The starting design is a nanobody that sits against the strands and connecting loops of a YwqK family antitoxin from Rhodospirillales. All structures and binding effects described here come from computation, not experiment.

Target: MGLFEWIVLGQIMLLLYASNHITKQLGFIFEKLNEQTPIISIEDLVEREGLKYVKFTDIPLTGPAEGKDEDGFFVKRNYKDGKLNGVYEYYDNKGQLDSKRTYRNGELV

Starting nanobody: EVQLVESGGGLVQAGGSLRLSCVASGISIEDDPLAWYRQPPGNERDWVATIGQRSTNYADSVKGRFTVSRDNAKNTLYLQMNSLEPEDTATYYCWDRFREIWGQGTLVTVSS

Predicted complex (target, then binder):
Amino acid sequence: MGLFEWIVLGQIMLLLYASNHITKQLGFIFEKLNEQTPIISIEDLVEREGLKYVKFTDIPLTGPAEGKDEDGFFVKRNYKDGKLNGVYEYYDNKGQLDSKRTYRNGELV
Amino acid sequence: EVQLVESGGGLVQAGGSLRLSCVASGISIEDDPLAWYRQPPGNERDWVATIGQRSTNYADSVKGRFTVSRDNAKNTLYLQMNSLEPEDTATYYCWDRFREIWGQGTLVTVSS
Repeated sequence: MGLFEWIVLGQIMLLLYASNHITKQLGFIFEKLNEQTPIISIEDLVEREGLKYVKFTDIPLTGPAEGKDEDGFFVKRNYKDGKLNGVYEYYDNKGQLDSKRTYRNGELV
Repeated sequence: EVQLVESGGGLVQAGGSLRLSCVASGISIEDDPLAWYRQPPGNERDWVATIGQRSTNYADSVKGRFTVSRDNAKNTLYLQMNSLEPEDTATYYCWDRFREIWGQGTLVTVSS
């Protein structure tokens, strides 16, 4: 194996090391961001082709969203892949739970 | 099949009254929050009133003039509209929150 091949192998090893280090840093940053992920607001949701998205995103929402609806009442909704999935809670104007239903894949259970 | 059907719309002079009905079929509306919306000609749909199990709420523009109620035995949502103004001219829709279904609408026209 000549000198050129040793230099190339050394460069490849440095790139692999840097890539692994960057991947670990990204993983750590991602974990920190997830610990402080803000609550998704209902007013930031849009519907496209029957699925719910956070506005300005291209991935259907999975997770909780909450906020005041246009009627002034507070709601908590759960989504999976842009469809209601899990508990949907509706609160009265005094902040007390008024009613709730459970969804699976966008349909009431 | 689940349906909401509005009725009771029509032509009325300013200062008059109408009562709208929304009859549900294929489901019981007893446990669901229900709402009235309206769409004025050439405009976006606006929220009017909501009735839940324990409270009601009204848009500021209709407070004191409109009353929402429900009769669970008849599976029917009502909107009593008093002191009507020309600005109340719209197609009125009922909506079931949890089922996310709309009725077909009933037109209310208020003349001066």

Numbering runs sequentially along each chain, with no antibody scheme. The binder's CDR3 lies over target Y88 and Y90, CDR2 reaches target F73, D92 and D98, and CDR1 meets target Y90 and R101. Framework residues Y37 and W47 rest on the target's acidic E70–D71 loop. Each variant makes substitutions in the incumbent, the best binder so far, and is compared with it.

## Variant 1

What do G52→Y in CDR2 and R97→K in CDR3 do together?

Prediction: The modelled interaction gets much weaker. Y52 reaches target F73, Y90 and D98, where glycine made little contact, but binder Q53 stops packing on D98. K97 keeps arginine's salt bridges to target D69 and D71 while losing Y88. Either substitution could be responsible, and neither is kept.

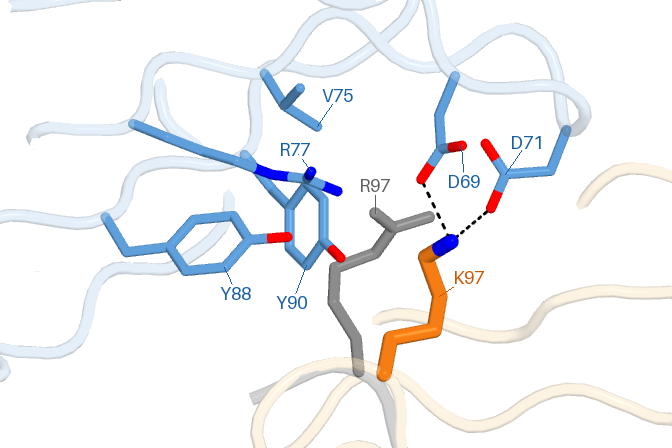
R97→K near target D69, D71, Y88 and Y90, with the old side chain gray, the new one orange and target residues blue. Only one of the repeated predictions is pictured each time, with dashes for its possible hydrogen bonds; only those that persist from model to model count as bonds in the text.

## Variant 2

How does D32→T in CDR1 fare?

Prediction: The modelled interaction gets stronger. Threonine gives up a salt bridge to target R101, but binder D31 gains a backbone hydrogen bond to that arginine, and P33 now packs on target S99. The loop may settle better this way. T32 enters the incumbent.

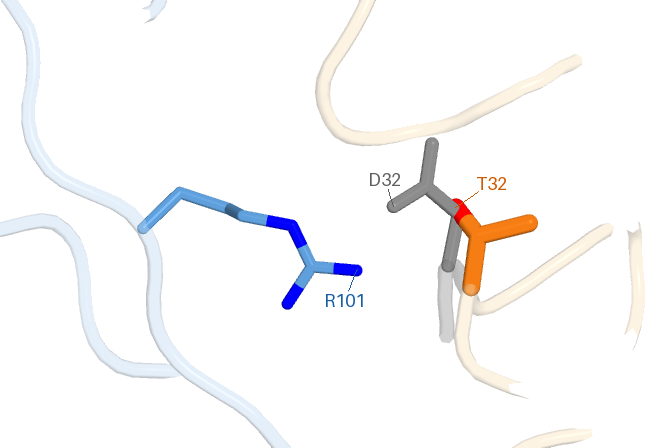
D32→T beside target R101.

## Variant 3

What follows from reversing a charge with R97→E?

Prediction: This variant is less likely to bind, by the model. Glutamate pairs with target R77 but forfeits the salt bridges to D69 and D71, and sits near D69's like charge. Binder Y37 also lets go of target E70. The exchange appears unfavorable in this setting, so R97 stays.

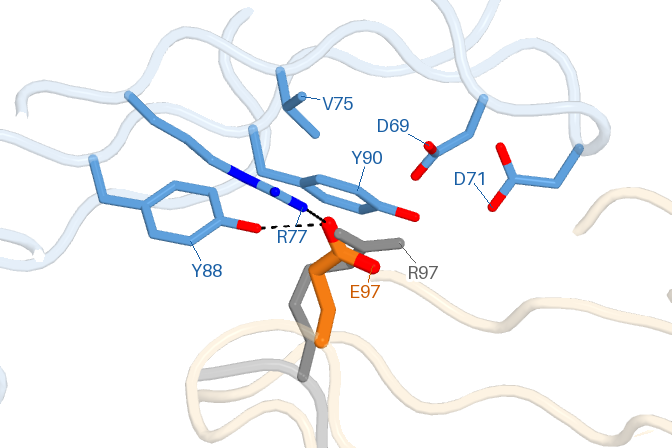
R97→E among target D69, D71, R77, Y88 and Y90.

## Variant 4

How do P33→S in CDR1 and R99→D in CDR3 affect binding?

Prediction: The modelled interaction weakens sharply. Proline packed on target Y90 and S99, whereas serine only grazes Y90. Aspartate likewise gives up most of arginine's contact with target L108. Thinner packing is a plausible cause, and both substitutions are dropped.

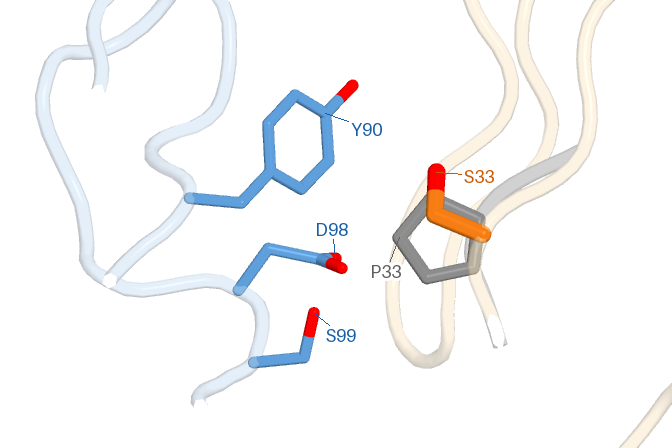
P33→S near target Y90, D98 and S99.

## Variant 5

What if R97→E comes with F98→W in CDR3?

Prediction: By the model, binding becomes far less likely. E97 again trades target D69 and D71 for R77. W98 keeps most of phenylalanine's contacts but misses target Y90, and CDR1 loosens its hold on target S99 and R101. The incumbent stands.

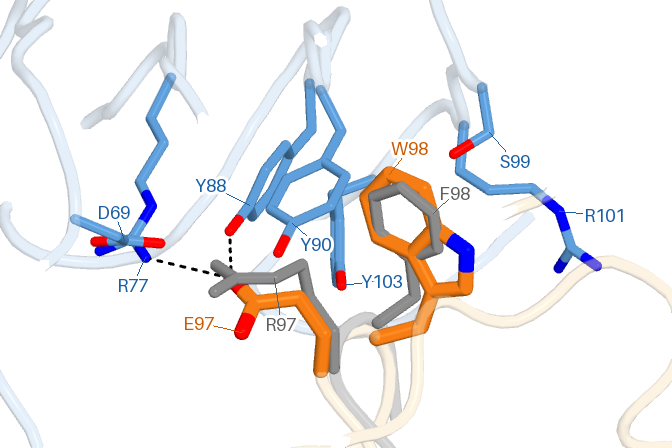
F98→W and R97→E with target D69, R77, Y88, Y90 and R101.

## Variant 6

Where do D31→R in CDR1 and R97→P lead?

Prediction: The modelled interaction is weaker. R31 keeps the backbone hydrogen bond to target R101, which needs no particular side chain. Proline still packs on target Y90 but cannot supply arginine's salt bridges or its hydrogen bond to Y88, which may explain the decline. Neither is adopted.

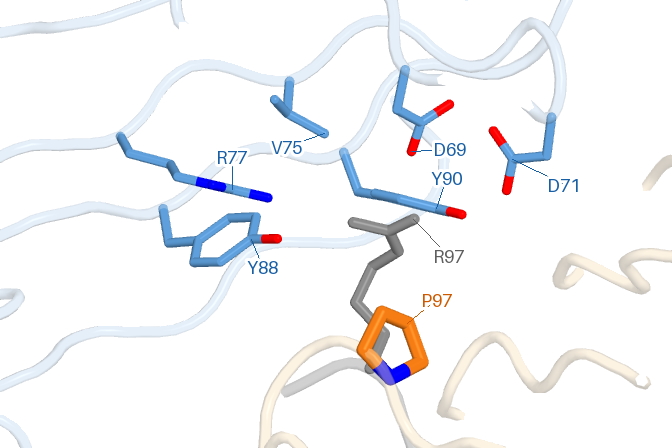
R97→P near target D69, D71, Y88 and Y90.

## Variant 7

What happens when G52→I accompanies F98→W?

Prediction: The model rates this variant more likely to bind. Isoleucine packs on target F73, Y90, D92 and D98, filling space that glycine left open. Tryptophan keeps phenylalanine's contacts and extends its packing to target Y103 and L108. Binder S55 gains contact with target F73 and N93, while R97 loses its bridge to D71. Broader packing probably helps, though the credit cannot be divided. Both substitutions are carried forward.

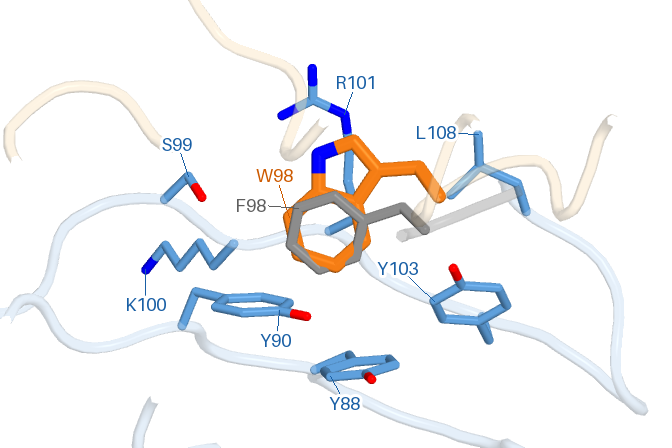
F98→W among target Y88, Y90, R101, Y103 and L108.

## Variant 8

How does CDR2 respond to T50→P and I52→L?

Prediction: The modelled interaction gets much weaker. Leucine touches the same target residues as isoleucine. Proline still packs on target D71 and F73 but lacks threonine's hydrogen bond to D71. That loss or backbone strain could matter, as could leucine's different shape. T50 and I52 remain.

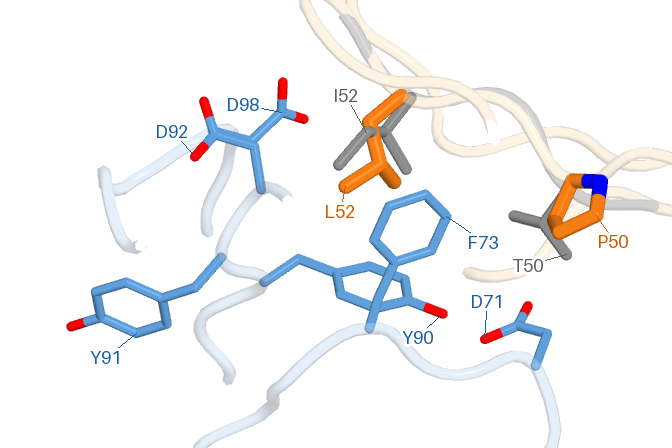
I52→L and T50→P beside target D71, F73, Y90, D92 and D98.

## Variant 9

What does R97→D do in the present incumbent?

Prediction: The modelled interaction is about unchanged. Aspartate replaces the salt bridge to target D69 with a like-charge approach, but hydrogen bonds to target Y88 and Y90. These effects may cancel, suggesting that a positive charge is dispensable in this setting. The incumbent keeps R97.

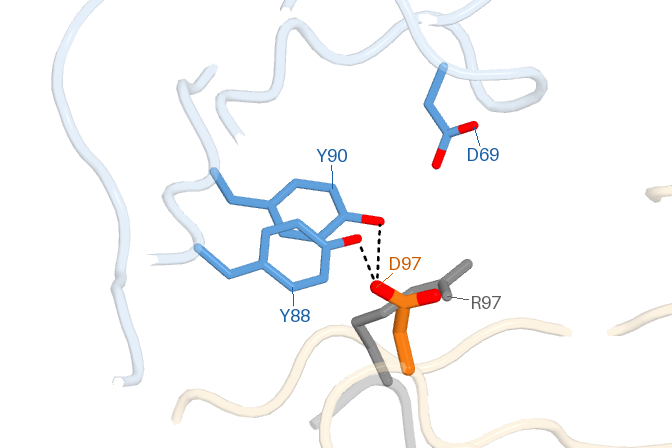
D97 from R97→D, beside target D69, Y88 and Y90.

## Variant 10

What comes of P33→W with I52→R?

Prediction: Binding is far less likely, by the model. Both original residues packed on target Y90, and two bulky replacements might crowd it. No reliable binding arrangement emerges, however, so contacts cannot confirm this. The pair is discarded.

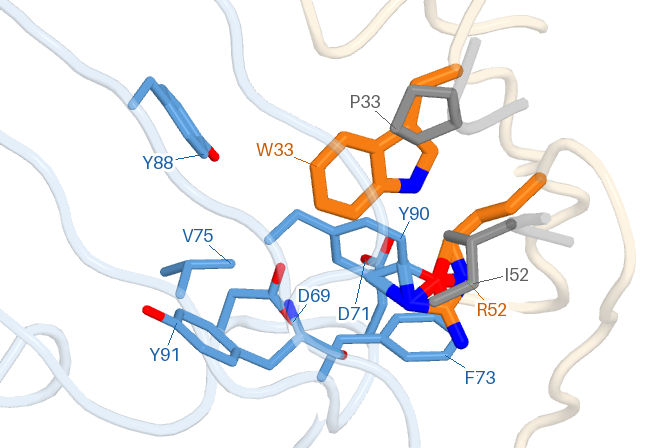
I52→R and P33→W with target D71, F73, Y88 and Y90.

## Variant 11

What is the effect of D31→T?

Prediction: The modelled strength hardly moves. In the incumbent, D31 forms a salt bridge with target R101, whereas threonine only brushes S99 and R101. The bridge seems to contribute little. D31 stays.

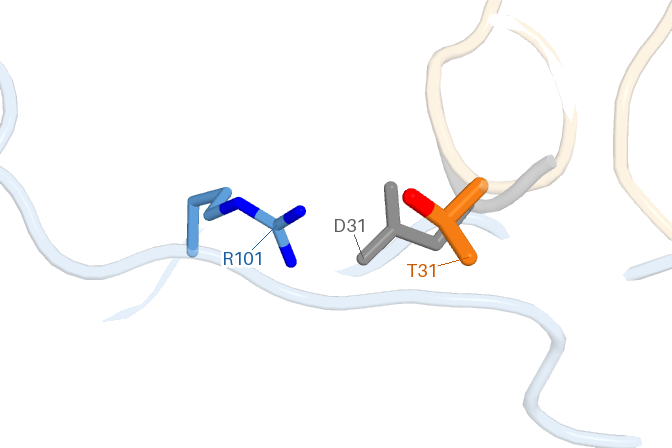
D31→T beside target R101.

## Variant 12

How do S55→K in CDR2 and R99→Y play out?

Prediction: The modelled interaction weakens. Lysine keeps contact with target F73, loses D92 and N93, and brings a positive charge near target K94. Binder N57 also loses its hydrogen bond to N93. Tyrosine packs on target L108 as arginine did, so lysine is the likelier cause. Neither is retained.

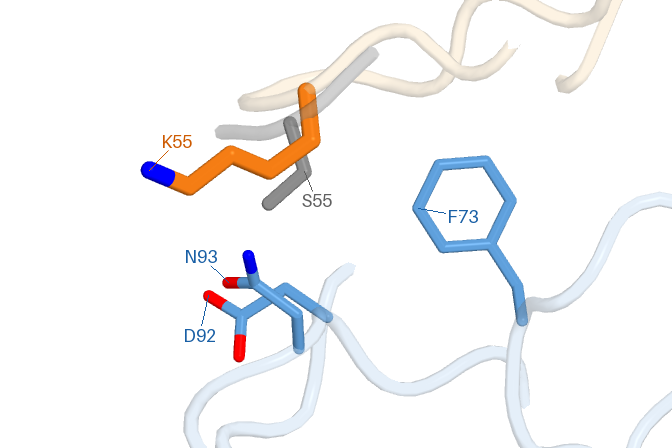
S55→K near target F73, D92 and N93.

## Variant 13

What about D31→H together with R54→T in CDR2?

Prediction: The model finds binding less likely. Histidine loses the bridge to target R101, though threonine did so without evident cost. T54 hydrogen bonds to target D92 and D98 but lacks arginine's salt bridge to D92 and its reach to the L97 backbone. This acidic patch probably prefers arginine. The incumbent is unchanged.

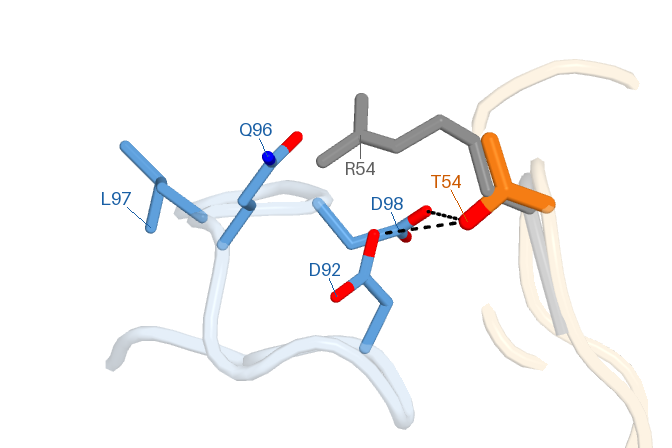
R54→T among target D92, Q96, L97 and D98.

## Variant 14

What results from pairing S55→G with R97→E?

Prediction: The modelled interaction grows stronger. Glycine sheds serine's contacts with target D92 and N93, while binder R54 gains a salt bridge to target D98, perhaps because the loop bends more freely. E97 loses the bridge to target D69 but hydrogen bonds to Y88 and still packs on Y88 and Y90.

Both join the incumbent. R97→E alone was unfavorable earlier, so either its surroundings now suit it or glycine supplies the gain.

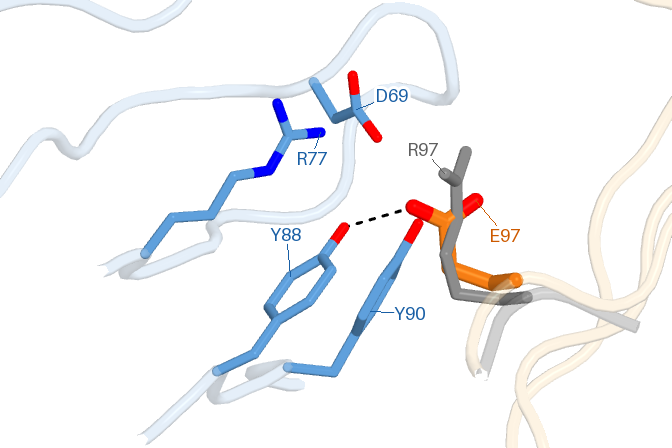
R97→E with target D69, R77, Y88 and Y90.

## Variant 15

How does the binder take P33→I?

Prediction: It is about as likely to bind as before, by the model. Isoleucine packs on target Y90 just as proline does, while contacts elsewhere are both gained and lost. A modest nonpolar side chain seems sufficient. P33 is kept.

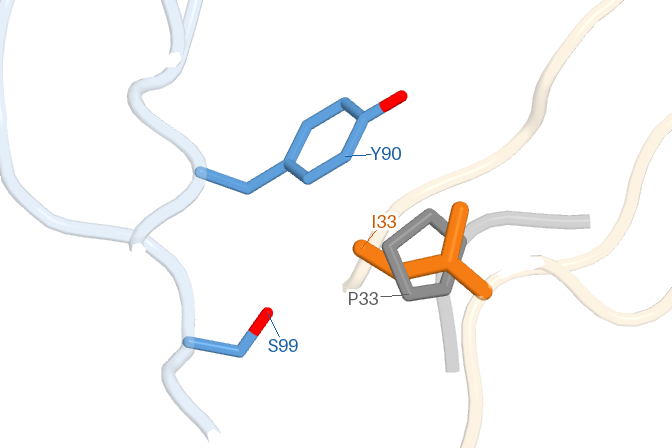
P33→I near target Y90 and S99.

## Variant 16

What do R54→G and N57→L do in CDR2?

Prediction: The modelled interaction becomes much weaker. Glycine keeps only a backbone hydrogen bond to target D98, losing the salt bridges to D92 and D98. Leucine packs on target G72 and F73 but cannot make asparagine's hydrogen bonds to N93 and the D71 backbone. Either polar loss could be costly, and both substitutions are set aside.

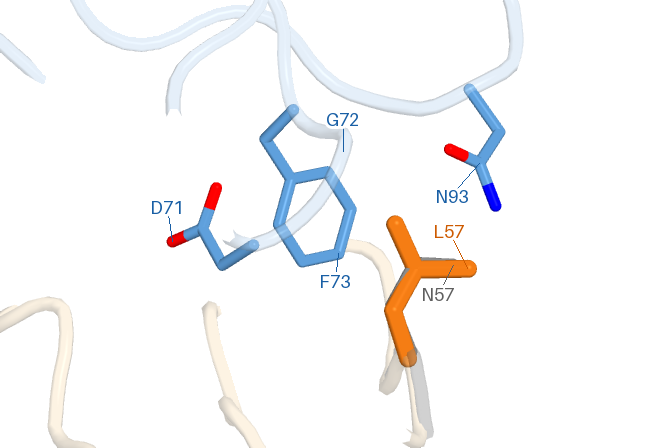
N57→L beside target D71, G72, F73 and N93.

## Variant 17

What changes with T56→D in CDR2 and R99→S?

Prediction: The modelled interaction stays about level. Either residue at binder position 56 only skims target F73 and N93. Serine removes the like charge near target R101 and largely withdraws from L108, which binder W98 now reaches, perhaps compensating. The incumbent holds.

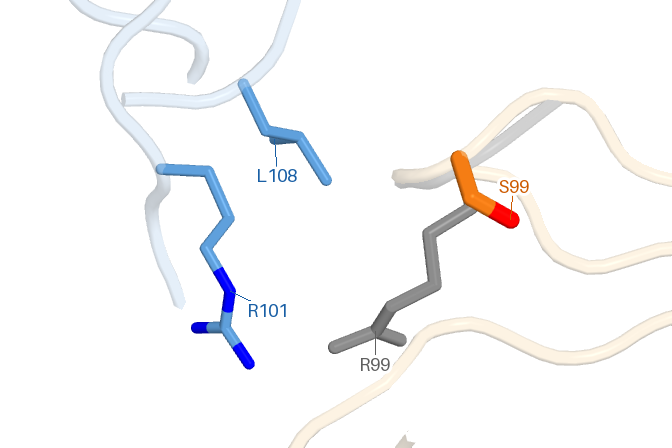
R99→S near target R101 and L108.

## The resulting design

The best design is variant 14, carrying D32→T, G52→I, S55→G, R97→E and F98→W. It is far more likely to bind than the start, by the model, and its interface is predicted with confidence.

Final nanobody: EVQLVESGGGLVQAGGSLRLSCVASGISIEDTPLAWYRQPPGNERDWVATIIQRGTNYADSVKGRFTVSRDNAKNTLYLQMNSLEPEDTATYYCWDEWREIWGQGTLVTVSS

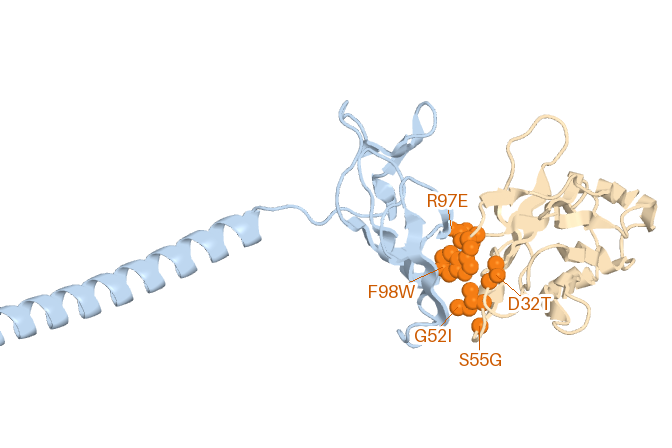
The final complex, with the target pale blue, the binder pale orange and side chains that differ from the start as orange spheres.

The predictions favor close packing around target F73, Y88 and Y90. In the binder, that means isoleucine at 52 together with tryptophan at 98, and proline or isoleucine at 33. Around this core they favor arginine at 54 facing target D92 and D98, and hydrogen-bonding side chains at 50 and 57 facing D71 and N93. Binder Y37 and W47, never varied, hold the target's E70–D71 loop.

Threonine is preferred to aspartate at binder position 32, and glycine at 55 does well alongside glutamate at 97. The preferred charge at 97 appears to depend on the rest of the interface, while 31, 56 and 99 tolerate some change.

The predictions argue against very bulky residues at 33 and 52, serine at 33, proline at 50 or 97, lysine at 55, and shortening R54. Each of these warnings comes from paired substitutions, so the blame on any single one remains an inference.